# Fitting a nanobody to an ExeA family protein

The surface covered by this nanobody combined helices, neighboring loops and a short stretch of strand, with hydrophobic side chains lying among lysine and arginine. It belonged to an ExeA family protein from Streptomyces fradiae. Every complex described here was modeled, and every binding outcome was predicted from those models rather than measured.

Target sequence: MIDRVQGYFGFTRVPFGRDLAPSMKHQHHSHREAAARIAWCINNRAFGVVTGEVGSGKTVALKGAVASLDPARFTVIYQPNPEVGMRGLYDRIVTALGGTPKFHLAALAAQASAALATEVDERGRTSAVVIDESHLLDHHELDAIRNLTNYDMDSTTPFAVLLIGQPTLRKRMKHGVLAALDQRISVNYQMPTVTRRRAPVTSSTTSRSPAVRAPCSPTTPSN

Starting nanobody: QVQLVETGGGSVQAGDSLTLSCAASERNDDTVAMGWYRQVPGKEREPVAALNLVLDYTNYADSVEGRFTISRDNAKNTMYLRMSSLKPEDTAVYYCAARPLIPRRGNYAYWGQGTQVTVSS

This is the structural model for those sequences.
């Protein structure tokens, strides 16, 4: 595995809020913040969730994070439509890592797991499995993803998982059957809502002090 | 498939400037980053400069920051590396690379053929 930071462009150089040029727009700031969190998730082989409404910039943030990754050290496996099911995901993993998908599902699932581990063990490359539209995953599919990540505390996952979807994804993951998966989430970010009107600019009624609270702009509450 | 062609390499004296070009055979909407790498014989290929096409920012290796500038001409589908204040230790084969969002069968980047830059004392 490469442990040199010098060959690593994206994570050390992705601008954050304080590093942004003064002329940058709010959307660029939130996209860069989300991208930095996605890149951190991938670099640490973590489990992450990024949520946001349609048009909030989730895909831009993902693409920007991928653009920051060293292709010699990271491979991104992108599943744009989970409705093709777990077979479709396993097939995409195997194909992206250079394999020929096996016919039988149980063999294909084992093949996908082995390919993810082999990528790290033999090539020193971390895979990131990114599932878009994850709010469309059903309960069984989310459980299968949990099993793929090997949620035992003594096991190290050789790859990152990133779920990207609409805000309802977070609510569904708090159900008891999925609580073990929810506890494994290391990155959890909700994109602010993109509107033509920002937070109210002049009215104390809109904010007496909470002008920053635009409709559906619940950034992670700080405590 | 996207093909990358580097031009502009050559031999120069220390302190000189040189500009490398990387032309893509076609625009690929799936490309999210481009960059320059270099390789000295017997060593690993190392990153020099990168351009994030999605978030519009640049990164440089510490050894070249302040001296090299990466840029792009979208109309010509061409990326550039302007190298100033060249030093003998900048002597290498320089490669451009393009990063797609979705790799194909383990092919996670497209590379050019390389162009030699030689800097004499």
């Amino acid at each position: 595995m490469i442990d040199r930071v010098q060959g690593y462009f994206g994570f050390t150089r992705v601008p954050f809020g304080r590093d942004l040029a003064p002329s940058m727009k709010h959307q660029h700031h939130s996209h860069r913040e989300a991208a930095a969190r996605i890149a951190w998730c991938i670099n640490n082989r973590a489990f992450g969730v990024v949520t946001g409404e349609v048009g909030s910039g989730k895909t831009v943030a993902l693409k920007g994070a991928v653009a920051s990754l060293d292709p010699a050290r990271f491979t991104v496996i992108y599943q744009p439509n989970p409705e093709v099911g777990m077979r479709g995901l396993y097939d995409r993993i195997v194909t992206a890592l250079g394999g020929t998908p096996k016919f039988h599902l149980a063999a294909l699932a084992a093949q996908a797991s082995a390919a993810l581990a082999t990528e790290v063990d033999e090539r020193g490359r971390t895979s990131a499995v990114v599932i878009d539209e994850s709010h469309l995953l059903d309960h069984h599919e989310l459980d299968a993803i949990r099993n793929l990540t090997n949620y035992d505390m003594d096991s190290t996952t050789p790859f990152a998982v990133l779920l990207i979807g609409q805000p309802t994804l977070r609510k569904r993951m708090k159900h008891g059957v999925l609580a073990a998966l929810d506890q494994r989430i290391s990155v959890n970010y909700q994109m602010p809502t993109v509107t033509r009107r920002r937070a109210p600019v002049t009215s104390s009624t809109t904010s007496r002090s909470p002008a920053v609270r635009a409709p559906c702009s619940p950034t992670t509450p700080s405590n | 498939q996207v093909q990358l062609v580097e031009t502009g390499g050559g031999s120069v004296q220390a302190g000189d400037s040189l500009t490398l070009s990387c032309a893509a055979s076609e625009r690929n909407d799936d490309t999210v980053a481009m960059g320059w790498y270099r390789q000295v014989p017997g060593k690993e290929r190392e990153p020099v400069a990168a351009l994030n096409l999605v978030l519009d920012y640049t990164n440089y290796a510490d050894s070249v920051e302040g001296r090299f500038t990466i840029s792009r001409d979208n109309a010509k589908n061409t990326m550039y590396l302007r190298m100033s204040s060249l030093k003998p230790e900048d002597t290498a084969v320089y490669y451009c690379a393009a990063r797609p969002l979705i790799p194909r069968r383990g092919n996670y980047a497209y590379w050019g053929q390389g162009t030699q830059v030689t800097v004499s004392s």

Residues are numbered sequentially along each chain, without an antibody numbering scheme. At the start, the binder's CDR2 loop lay against target V14, P15, H31, R32 and the helix around G64, while CDR3 reached from that helix to target P71 and A72. Each trial mutated the running best, initially this starting nanobody.

## Trial 1: N59Y + R105H

Binder N59, in CDR2, grazed target G10 and R13, while R105, in CDR3, had no consistent partner. The pair came out behind in the prediction. The variant could not be placed reliably on the target, which left the cause open.

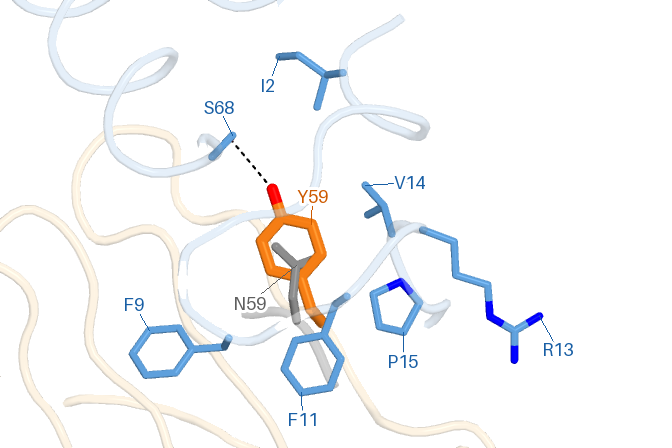
N59Y near target F11, R13 and V14, with the old side chain gray, the new one orange and target residues blue. In every panel, a dashed line is a polar contact in that particular model; the text goes by what most predictions agree on, which may be fewer bonds.

## Trial 2: Y57F + L101F

In CDR2, Y57 rested against target V14, P15 and R32. In CDR3, L101 touched target K63 and V66. The variant ranked far higher and became the running best.

In a shifted pose, F101 added target L62 and Y78, F57 kept only target V14, and binder N52 gained a hydrogen bond to target S68. The larger ring at 101 plausibly helped by bridging helix and strand, though neither mutation was tested alone.

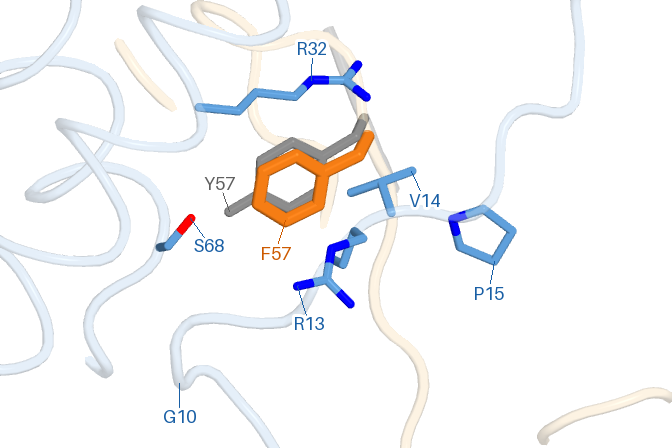
Y57F beside target V14, P15 and R32.

## Trial 3: F101S + I102T

Binder F101 spanned target L62, K63, V66 and Y78, and its neighbor I102 also met Y78. These substitutions were predicted to impair binding severely. No dependable pose emerged, but two small polar side chains would probably cover this largely hydrophobic patch poorly.

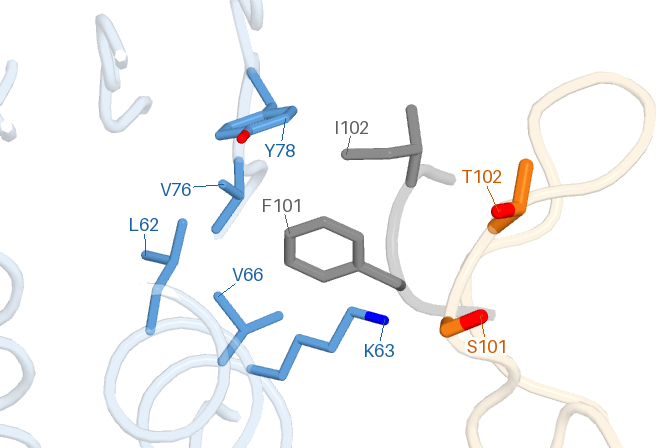
F101S + I102T with target L62, K63, V66, V76 and Y78.

## Trial 4: N52H + L55W

In CDR2, N52 hydrogen-bonded to target S68 and the G64 backbone. Binder L55 touched target H31, R32 and G64, its backbone bonding to R32. This combination ranked lower.

H52 kept the bond to target G64 and W55 reached target A35, but the binder moved, losing contacts with target V60 and V14. The bulkier rings may have displaced their neighbors.

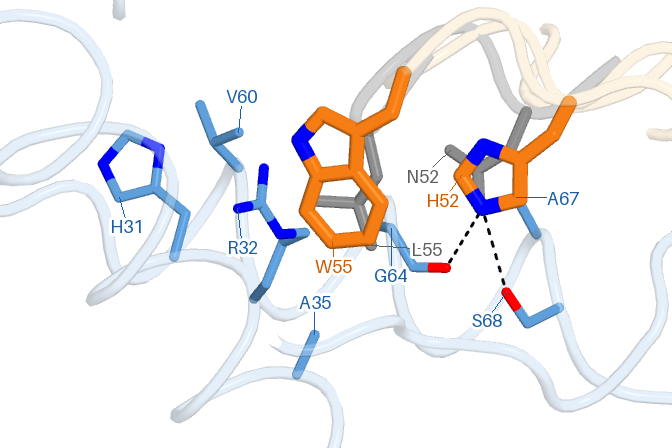
N52H + L55W among target H31, R32, A35, G64 and S68.

## Trial 5: F57L + F101E

Binder F57 leaned on target V14, and F101 covered the target patch around V66 and Y78. The design came out far behind in the prediction.

The pose changed, bringing L57 against target F16 and R32. E101 formed a salt bridge with target K63 but lost the ring's other partners. An ion pair apparently could not make up for the lost hydrophobic contact, although L57 may also have cost something.

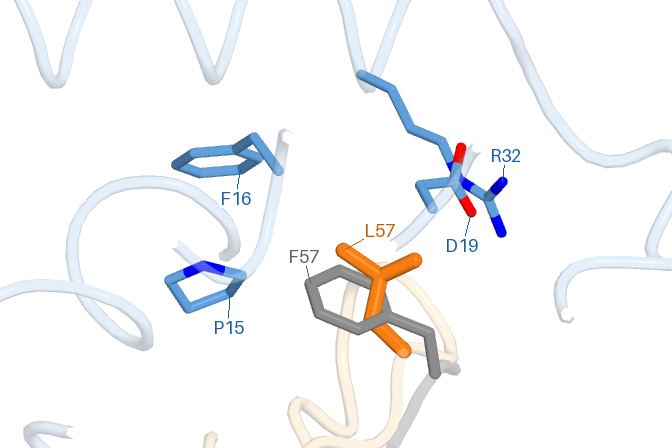
F57L near target P15, F16 and R32, with the old binder laid onto the new pose.

## Trial 6: R99N + F101L

In CDR3, R99 hydrogen-bonded to the backbone of target V66 and L69 and touched P71, while F101 bridged helix and strand. Together the mutations were predicted to impair binding greatly.

N99 retained only target P71, and L101 only target K63 and V66. As the binder shifted, L55 lost target R32 and F57 lost target V14, suggesting that trimming CDR3 had unsettled CDR2 too.

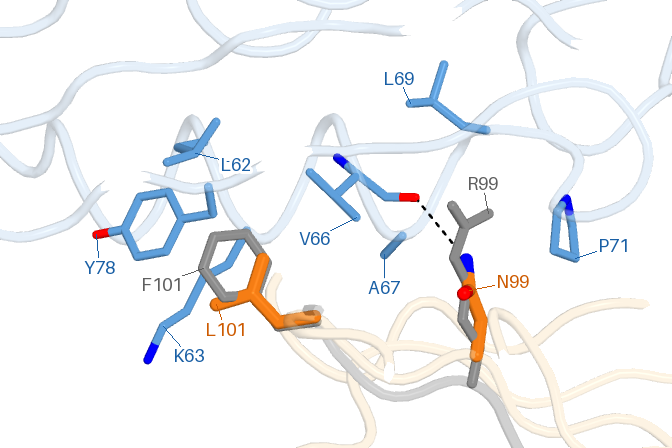
R99N + F101L with target K63, V66, L69, P71 and Y78.

## Trial 7: F101V + R105H

Binder F101 lay across target L62, K63, V66 and Y78, whereas binder R105 only brushed target A96 and G98. The result ranked lower than the running best.

V101 scarcely reached target V66, and H105 had no lasting contact. The altered pose brought new hydrogen bonds to target R13 and R125, but valine was probably too short to fill the ring's place.

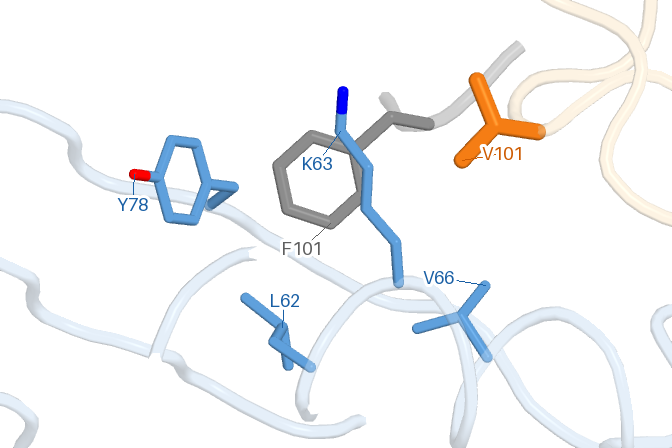
F101V facing target L62, K63, V66 and Y78.

## Trial 8: N52Y + R99L

Both original residues hydrogen-bonded to the target backbone, binder N52 at G64 and binder R99 at V66 and L69. The prediction put this variant far behind, without a trustworthy pose. Tyrosine may have crowded the helix, and leucine's side chain cannot form hydrogen bonds, but the two effects could not be separated.

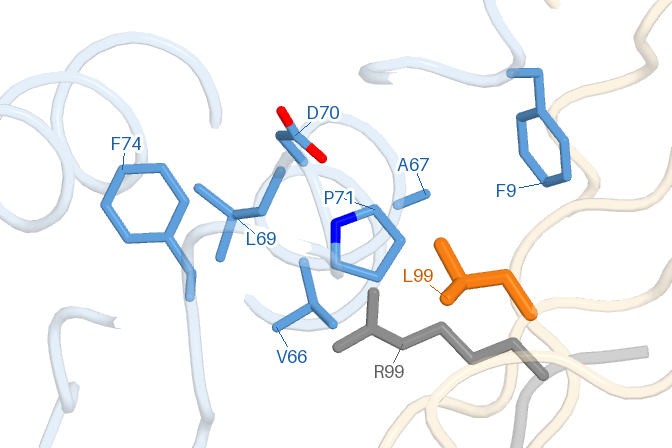
R99L near target V66, L69 and P71.

## Trial 9: L55T + Y108T

Binder L55 nestled against target H31, R32 and G64, and Y108, in CDR3, touched target P71. The two threonines were predicted to impair binding.

T108 still met target P71, but T55 kept only its backbone bond to target R32. Contacts with target S68 and V14 also went as the pose moved. Reduced nonpolar coverage was a likely cause.

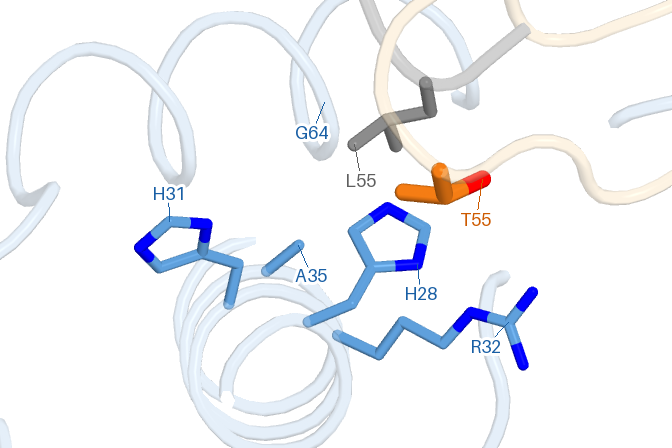
L55T beside target H31, R32 and G64.

## Trial 10: A33D + Y108I

In CDR1, A33 sat against target A67, while binder Y108 met target P71. This design ranked far lower.

Both contacts survived a change of pose, and binder R99 gained a hydrogen bond to the target A67 backbone while losing its packing against V66. The contacts did not readily explain so large a drop. One possibility was the cost of stripping water from a charged aspartate.

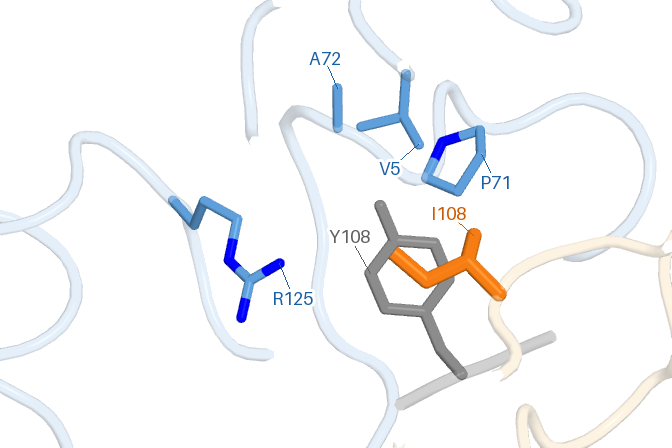
Y108I near target P71, A72 and R125.

## Trial 11: F57Y + P103A

Binder F57 touched target V14, and P103, in CDR3, had no regular partner. The pair came out ahead in the prediction and became the running best.

The restored Y57 lay against target P15 and R32, while A103 made no stable contact. Tyrosine may have suited this partly polar site, or removing proline may have relaxed CDR3. Binder N52 lost its bond to target S68, which therefore seemed dispensable.

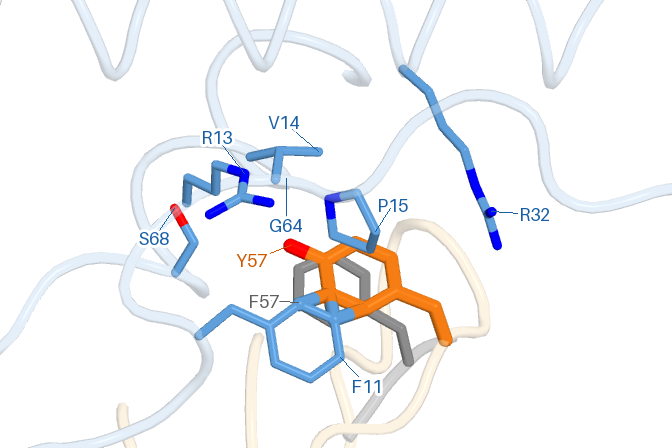
F57Y with target V14, P15 and R32.

## Trial 12: R99K + F101S

Binder R99 bonded to the target backbone at V66 and L69, and F101 occupied the patch beside target Y78. A large impairment of binding was predicted, and the variant's placement was uncertain. Lysine preserved the positive charge, but serine gave up the ring, a plausible cause shared with trial 3.

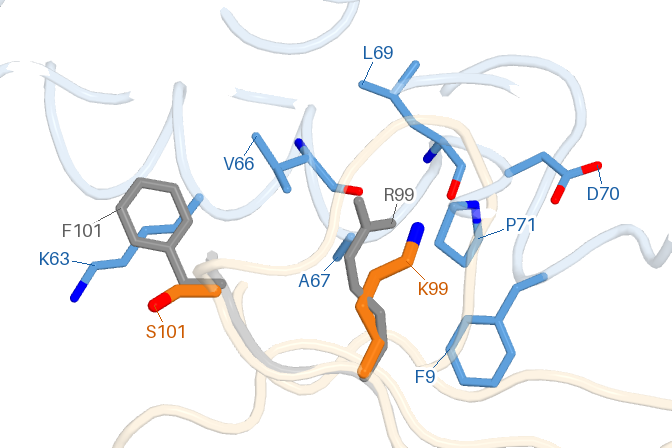
R99K + F101S near target K63, V66 and L69, with the variant laid onto the earlier design's pose.

## Trial 13: F101L + I102L

Binder F101 contacted target L62, K63, V66 and Y78, and I102 lay on target V76 and Y78. The double leucine variant ranked lower.

L101 reached only target K63 and V66, and L102 had no persistent contact. Both positions had let go of the strand, suggesting that size and shape mattered as well as hydrophobicity.

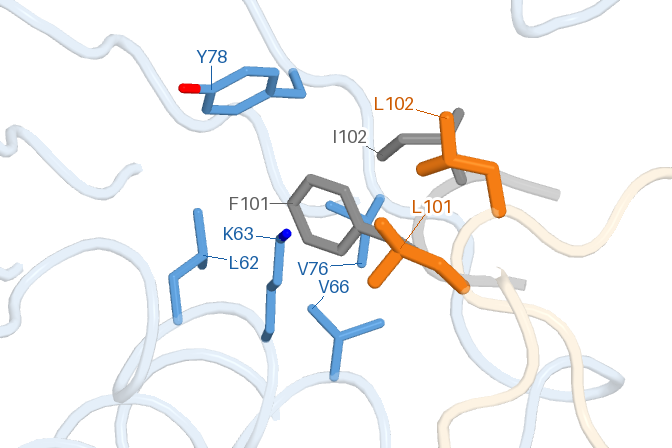
F101L + I102L beside target K63, V66, V76 and Y78.

## Trial 14: V32I + R99F

In CDR1, V32 touched target A67. Binder R99 met target V66 and P71 and bonded to the nearby backbone. The prediction came out about level, and the running best stayed.

In a shifted pose, I32 added target K63 and V66, while F99 kept only target P71. Either the extra packing offset the lost hydrogen bonds, or those bonds mattered less than they appeared to.

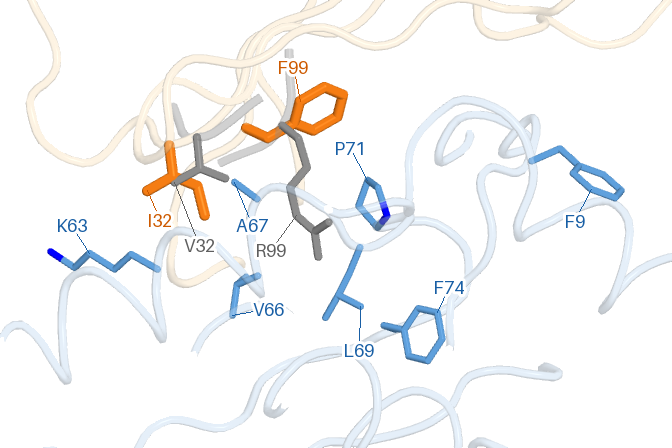
V32I + R99F with target K63, V66, A67 and P71.

## Trial 15: V32W + R99W

Binder V32 and R99 touched adjacent target residues, A67 and V66 respectively. With tryptophan at both positions, the design fell far behind in the prediction. There was no reliable complex to inspect, but two such large rings may not have fit so close together.

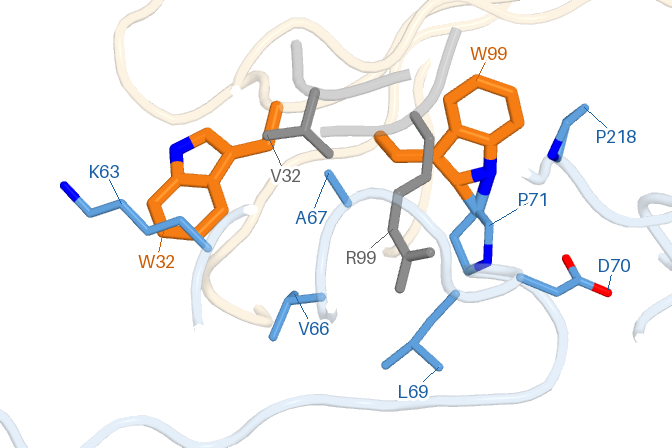
V32W + R99W around target V66, A67, L69 and P71.

## Trial 16: V32I + T58P

Binder V32 rested on target A67, while T58, in CDR2, had no sustained contact. The variant ranked about the same and was not carried forward.

I32 again added target K63 and V66, but binder D56 lost its backbone bond to target R32, perhaps because proline constrained the loop. The effects may have canceled, or both may have been small.

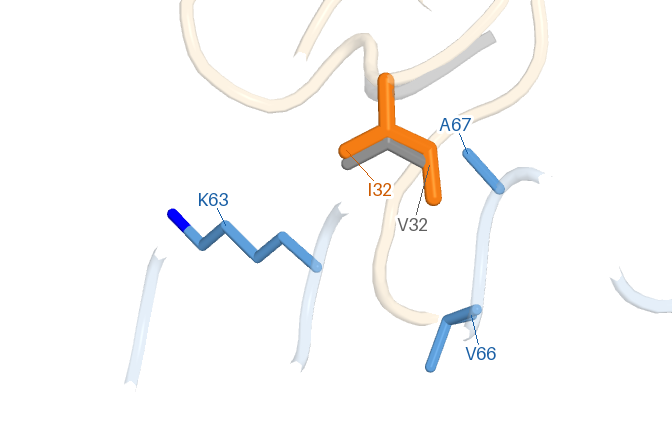
V32I against target K63, V66 and A67.

## Trial 17: Y57R + F101L

Binder Y57 lay against target P15 and R32, and F101 linked the target's helix to its strand at Y78. The changes were predicted to impair binding sharply, and no convincing pose was found. Arginine may have been repelled by target R32, compounding leucine's shorter reach.

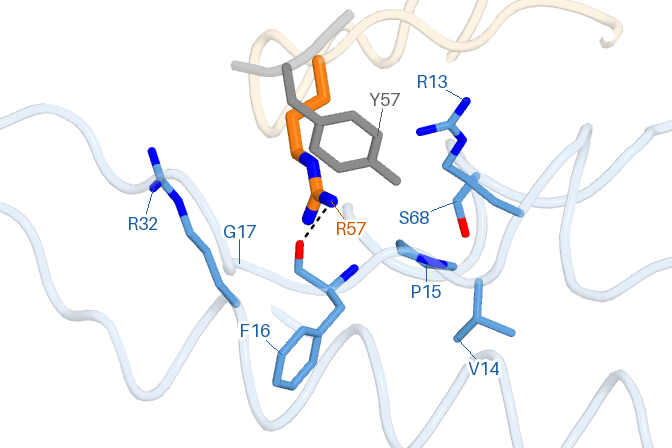
Y57R near target R13, P15 and R32.

## The final design

The best design came from trial 11. It differed from the start by L101F + P103A and ranked far higher, with moderate confidence in its predicted interface.

Final sequence: QVQLVETGGGSVQAGDSLTLSCAASERNDDTVAMGWYRQVPGKEREPVAALNLVLDYTNYADSVEGRFTISRDNAKNTMYLRMSSLKPEDTAVYYCAARPFIARRGNYAYWGQGTQVTVSS

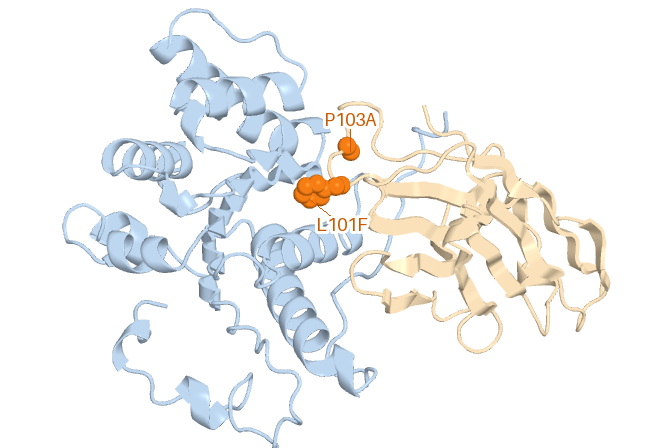
The whole final complex, with the target pale blue, the binder pale orange and the side chains of L101F + P103A as orange spheres.

## What this target wants from a binder

The predictions most consistently favored phenylalanine at binder position 101, spanning target L62, K63, V66 and Y78, with binder I102 beside it on the strand. Every variant that replaced this ring ranked lower, although each carried a second mutation.

In CDR2, they favored a compact N52 bonding to the target G64 backbone, a medium-sized hydrophobic L55 by target H31 and R32, and Y57 against target P15 and R32, the last tested together with binder A103. Binder R99 supplied hydrogen bonds to the target backbone, though phenylalanine there was tolerated alongside V32I. Small nonpolar V32 and A33 covered target A67, and aromatic Y108 covered target P71.

The predictions disfavored pairs that shrank the side chain at binder position 101, introduced charge at 33, 57 or 101, or put bulky rings at 52 and 55 or tryptophans at 32 and 99. Well-fitted nonpolar coverage appeared to count for more than an added salt bridge or hydrogen bond.